Mutating a nanobody against a YggU family protein

The target was a YggU family protein from the Parcubacteria group.

Target sequence, possibly a single domain of the protein: MYIKVEVLAGAKEESVEKTGCDSFVISVREKAEQNSANRRILELIRTEFGGRGVVVKIISGHHSPRKILSVEKPPPRRPAEEARKNPPEKRDLK

Starting nanobody, numbered sequentially along the chain: QVQLQESGGGLVQAGGSLRLSCKASGISISSVVFTWYRQAPGKERELVALIIASGEAFTVDSVKGRFTISRDNVQNTVYLEMNNLKPEDTAVYYCNADDFRANPWYWGQGTQVTVSS

All structures and binding outcomes described here were computed, not measured.

The first mutation, p.Ile52Leu in CDR2, seemed to hurt predicted binding. The binder's Ile52 had rested against target Ser60, but with leucine the nanobody could not be placed reliably on the target. The two side chains are equal in size and differ in where they branch, so shape may have mattered here.

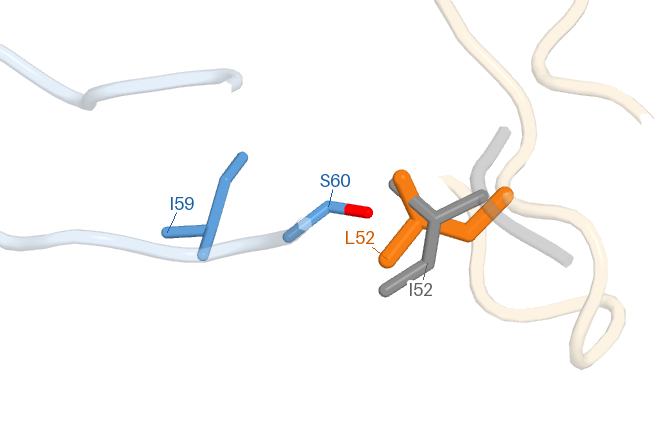
The p.Ile52Leu site, with the old side chain in gray, the new one in orange, and target residues Ile59 and Ser60 in blue. In every panel, a dashed line is a polar contact in that particular model; the description keeps to bonds found in a majority of the models.

The mutant p.Ala53Glu, one position along, gave a gain in predicted affinity and became the running best. Alanine had made no consistent contact, whereas glutamate formed a hydrogen bond to target Ser60. The longer side chain probably helped by bringing a good hydrogen bond acceptor within reach of the serine.

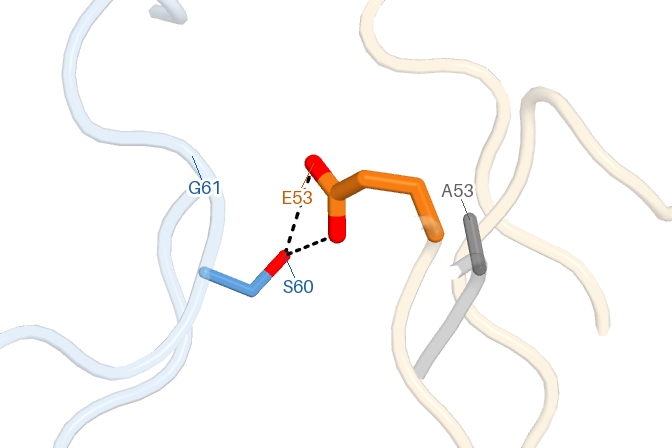
Close-up of p.Ala53Glu with target Ser60 and Gly61.

When p.Arg101Tyr went into CDR3, predicted affinity held, and the mutation was not kept. Arginine had no stable partner, and tyrosine settled against target Ser64. However, the binder's neighboring Phe100 lost its own contact with that serine, so one interaction may simply have replaced another.

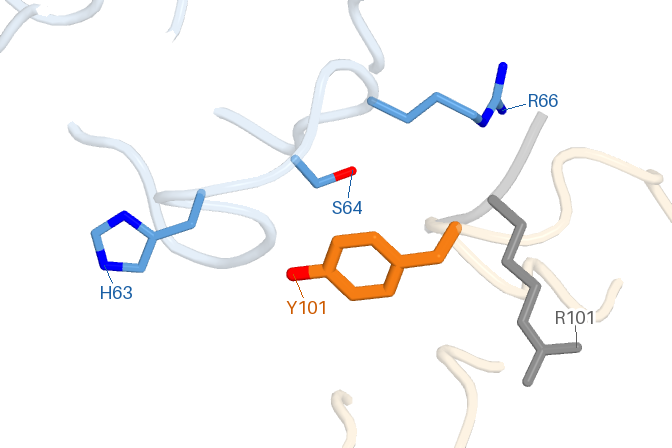
Close-up of p.Arg101Tyr with target His63, Ser64 and Arg66.

There was reason to expect stronger binding from p.Phe100Leu in CDR3, which joined Glu53 in the running best. Phenylalanine had lain against target Ser60, Gly61, Ser64 and Arg66. Leucine kept Ser60 and Arg66 but exchanged the loop residues Gly61 and Ser64 for Ile68, on a target strand. That isoleucine was plausibly a better partner for a hydrophobic side chain.

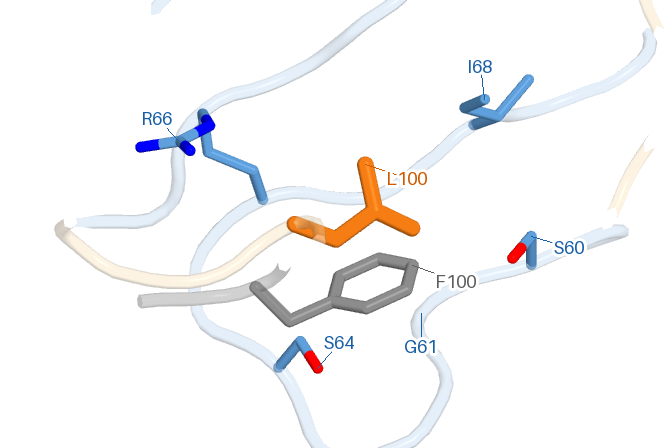
Close-up of p.Phe100Leu with target Ser60, Gly61, Ser64, Arg66 and Ile68.

In CDR2, p.Phe58Val appeared to harm modelled binding. The phenylalanine ring had spanned target Tyr2 and Ile59, while valine reached only Tyr2. The binder's framework also lost contacts, between Glu44 and target Cys21 and between Leu47 and target Tyr2. Valine was probably too small to cover this patch.

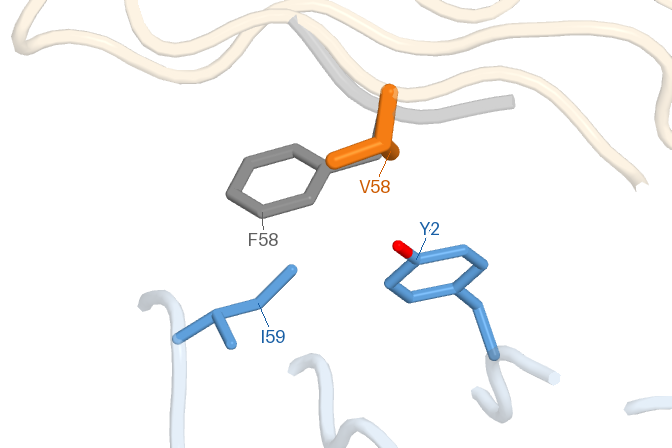
Close-up of p.Phe58Val with target Tyr2 and Ile59.

The mutant p.Phe58Ile showed a loss of predicted affinity against the running best. Like valine, isoleucine touched target Tyr2 but missed Ile59, and the same framework contacts disappeared. An extra carbon did not restore them, suggesting that the reach and flat face of a ring mattered more than hydrophobicity alone.

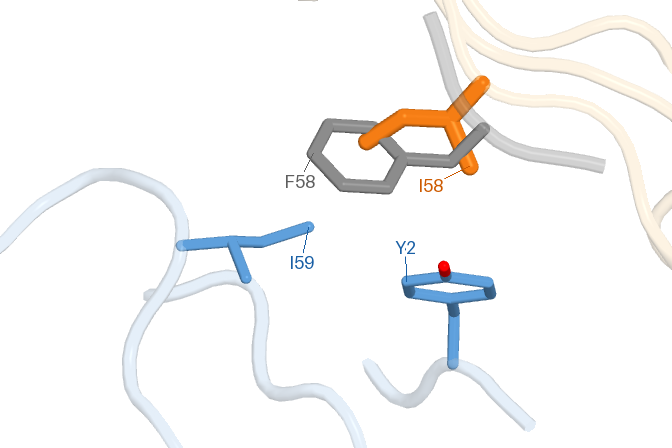
Close-up of p.Phe58Ile with target Tyr2 and Ile59.

With p.Thr59Ala in the binder's CDR2, computed affinity stayed about level, and threonine was retained. Both residues only grazed target Tyr2. Removing the threonine's hydroxyl and methyl groups presumably took away little that the interface used.

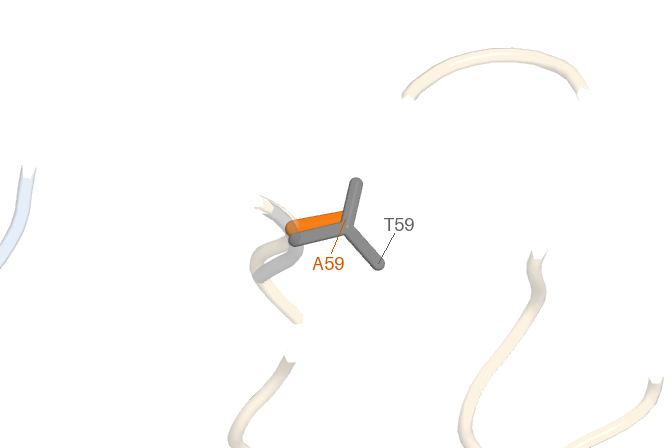
Close-up of p.Thr59Ala, with no target residue near enough to be drawn.

The CDR3 mutation p.Arg101Leu was expected to make binding neither stronger nor weaker, and it was set aside. Arginine had brushed target Pro65 and Arg66, while leucine made a hydrogen bond to Arg66 through its backbone. Such a bond needs no particular side chain, and together with the tyrosine result, this suggested a tolerant position.

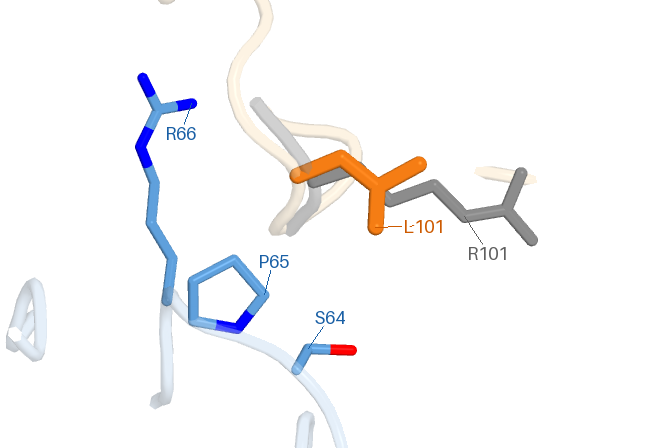
Close-up of p.Arg101Leu with target Ser64, Pro65 and Arg66.

Further along CDR3, p.Asn103Arg seemed to help predicted binding and was carried forward with Glu53 and Leu100. Asparagine had only skimmed target Arg66. Arginine formed a salt bridge with target Glu6 and a backbone hydrogen bond to Arg66. The backbone of binder Asp99 also gained a bond to Arg66, although binder Glu44 lost touch with target Cys21. Pairing a long, positive side chain with the acidic Glu6 may have anchored the whole loop.

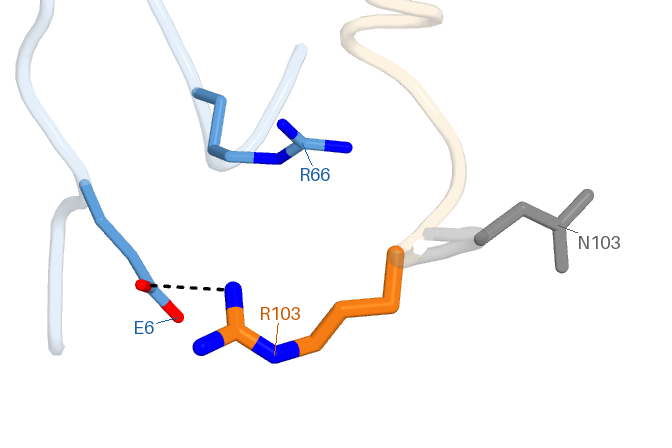
Close-up of p.Asn103Arg with target Glu6 and Arg66.

The mutant p.Phe58His came out roughly even with the running best in predicted affinity, so phenylalanine stayed. Histidine preserved the packing against target Tyr2 and Ile59 and added a hydrogen bond to Tyr2, with no evident net benefit. This supported the idea that position 58 needed a flat ring, even a fairly polar one.

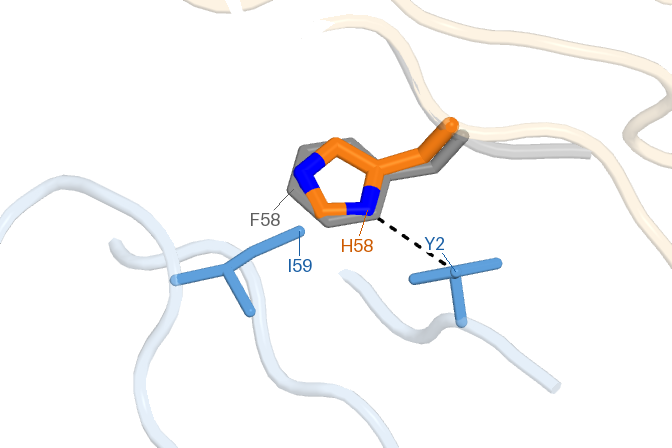
Close-up of p.Phe58His with target Tyr2 and Ile59.

When p.Asp99Ser was put into CDR3, predicted affinity fell. Aspartate had bonded to target Arg66 through its backbone, and serine made no lasting contact. Binder Arg103 also lost its backbone bond to Arg66, while binder Leu100 gained one to that residue's main chain. The aspartate side chain may therefore have worked indirectly, by shaping the loop.

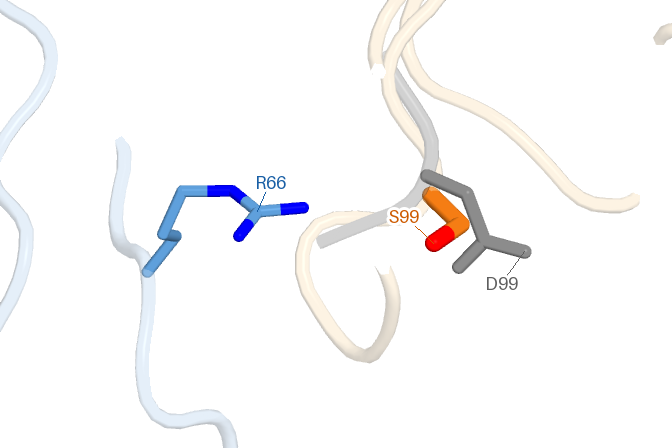
Close-up of p.Asp99Ser with target Arg66.

For p.Leu50Gln in CDR2, there was reason to expect much weaker binding. Leucine had nestled against target Tyr2 and Ile68. Glutamine still touched Tyr2 and hydrogen bonded to its backbone, but gave up Ile68. Nearby, binder Leu47 left target Tyr2, binder Phe58 left target Ile59, and binder Ile52 shifted from target Ser60 to Tyr2 and Ile59. A polar amide apparently disrupted a hydrophobic cluster, at a cost the new bond could not repay.

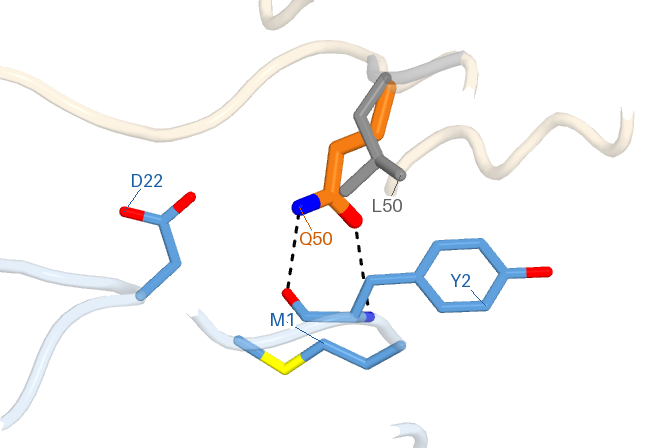
Close-up of p.Leu50Gln with target Met1, Tyr2 and Asp22, the old binder superimposed on the new pose.

The mutation p.Ile52Val looked detrimental to predicted binding. Valine kept isoleucine's contact with target Ser60, so the local contacts did not explain the result. The differences lay in CDR3, where Asp98 lost its salt bridge to target Lys4, and a backbone bond to target Arg66 was lost at Arg103 and gained at Leu100. The shorter side chain may have altered how the binder sat.

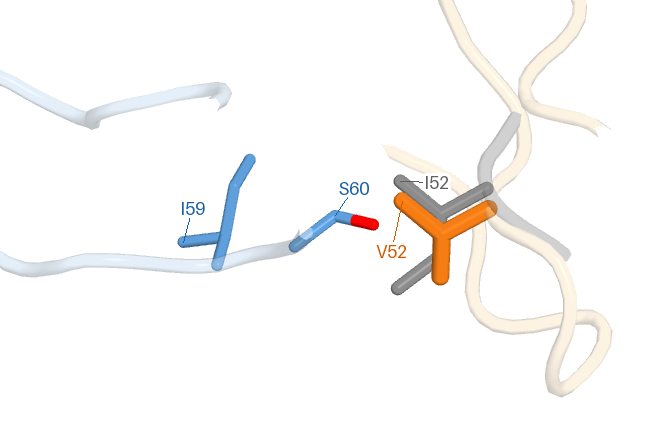
Close-up of p.Ile52Val with target Ile59 and Ser60.

The mutant p.Ile52Gln brought a large loss of predicted affinity. Where isoleucine had leaned on target Ser60, glutamine left the complex without a dependable arrangement, so its contacts could not be read. A flexible, polar side chain was probably a poor substitute for a compact hydrophobic one.

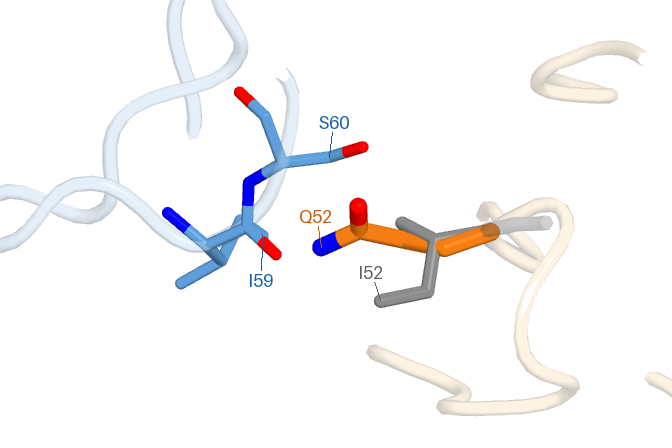
Close-up of p.Ile52Gln with target Ile59 and Ser60, the mutant superimposed on the earlier design's pose.

When p.Leu100Met entered the binder, modelled affinity dropped. Methionine retained the packing against target Arg66 and Ile68, added Lys67 and made a backbone hydrogen bond to Ser64, but lost Ser60. Branched leucine may have fitted between Ser60 and Ile68 more snugly than the flexible methionine could.

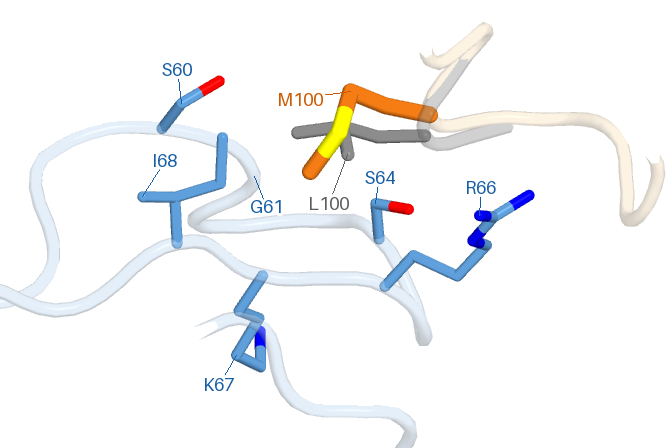
Close-up of p.Leu100Met with target Ser60, Gly61, Ser64, Arg66, Lys67 and Ile68.

In CDR1, p.Val33Ile was expected to weaken binding. Both side chains touched target Ile68, but in the mutant, binder Arg103 lost its backbone bond to target Arg66. The added carbon may have crowded an already filled space, although the contacts alone did not establish that.

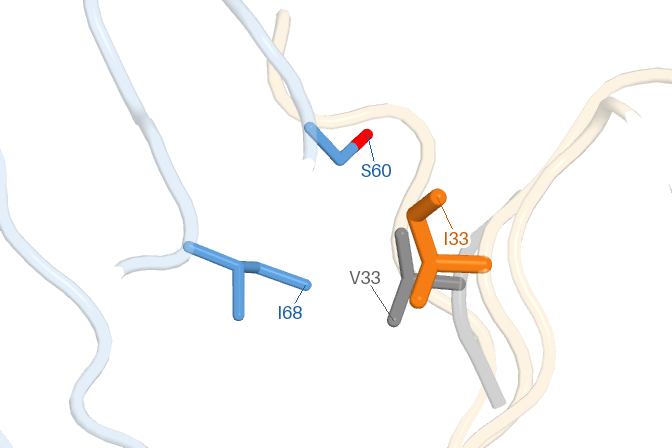
Close-up of p.Val33Ile with target Ser60 and Ile68.

The mutation p.Ile52Tyr seemed to hurt predicted binding badly. The nanobody adopted a different pose, with tyrosine against target Arg66 in place of isoleucine's contact with Ser60. The bulky ring probably could not be accommodated in the original arrangement.

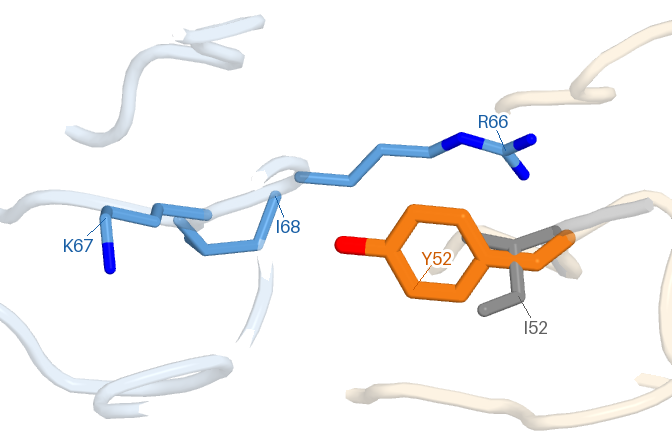
Close-up of p.Ile52Tyr with target Arg66, Lys67 and Ile68, the old binder superimposed on the new pose.

The mutant p.Leu50His produced a steep loss of predicted affinity. Leucine had bridged target Tyr2 and Ile68, whereas histidine yielded no trustworthy model of the complex. As with glutamine, a likely cause was a polar, differently shaped side chain in a hydrophobic site.

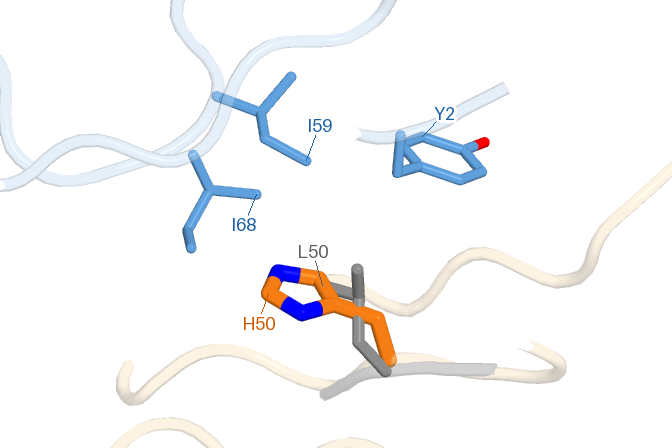
Close-up of p.Leu50His with target Tyr2, Ile59 and Ile68, the mutant superimposed on the earlier design's pose.

The best design overall was p.Ala53Glu/p.Phe100Leu/p.Asn103Arg. It was predicted to bind far better than the starting nanobody, and its interface was modelled with moderate confidence.

Final sequence: QVQLQESGGGLVQAGGSLRLSCKASGISISSVVFTWYRQAPGKERELVALIIESGEAFTVDSVKGRFTISRDNVQNTVYLEMNNLKPEDTAVYYCNADDLRARPWYWGQGTQVTVSS

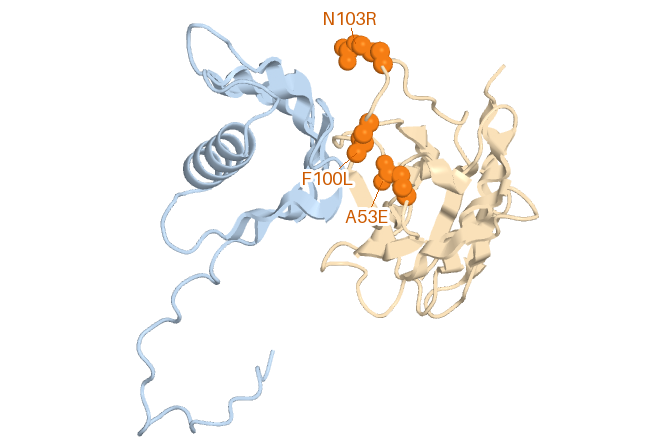
The final complex, with the target in pale blue, the binder in pale orange, and the side chains of p.Ala53Glu/p.Phe100Leu/p.Asn103Arg as orange spheres.

Against this target, the predictions favored closely fitted side chains over the strand residues Tyr2, Ile59, Ser60 and Ile68. On the binder, that meant valine at 33, leucine at 50 and 100, isoleucine at 52, and a flat ring at 58, either phenylalanine or histidine. The framework residues Leu47 and Val60 added packing against target Tyr2.

The predictions also favored polar partners around that patch: glutamate at binder position 53 for target Ser60, arginine at 103 for target Glu6, and aspartate at 99, in a CDR3 whose backbone bonded to target Arg66. In the final model, binder Asp98 paired with target Lys4 and Arg66, and binder Thr35, Tyr37 and Asn96 hydrogen bonded to Lys4. Binder Tyr37 also engaged target Asp22, and binder Trp105 lay against Arg66, though none of these last five positions was tested by mutation.

Binder positions 59 and 101 tolerated the substitutions tried but gained nothing from them. The changes the predictions most disfavored were polar residues at 50 and polar or bulky ones at 52. They also argued against replacing the ring at 58 with an aliphatic side chain, against serine at 99, and against assuming that a conservative swap at 33, 52 or 100 would be harmless.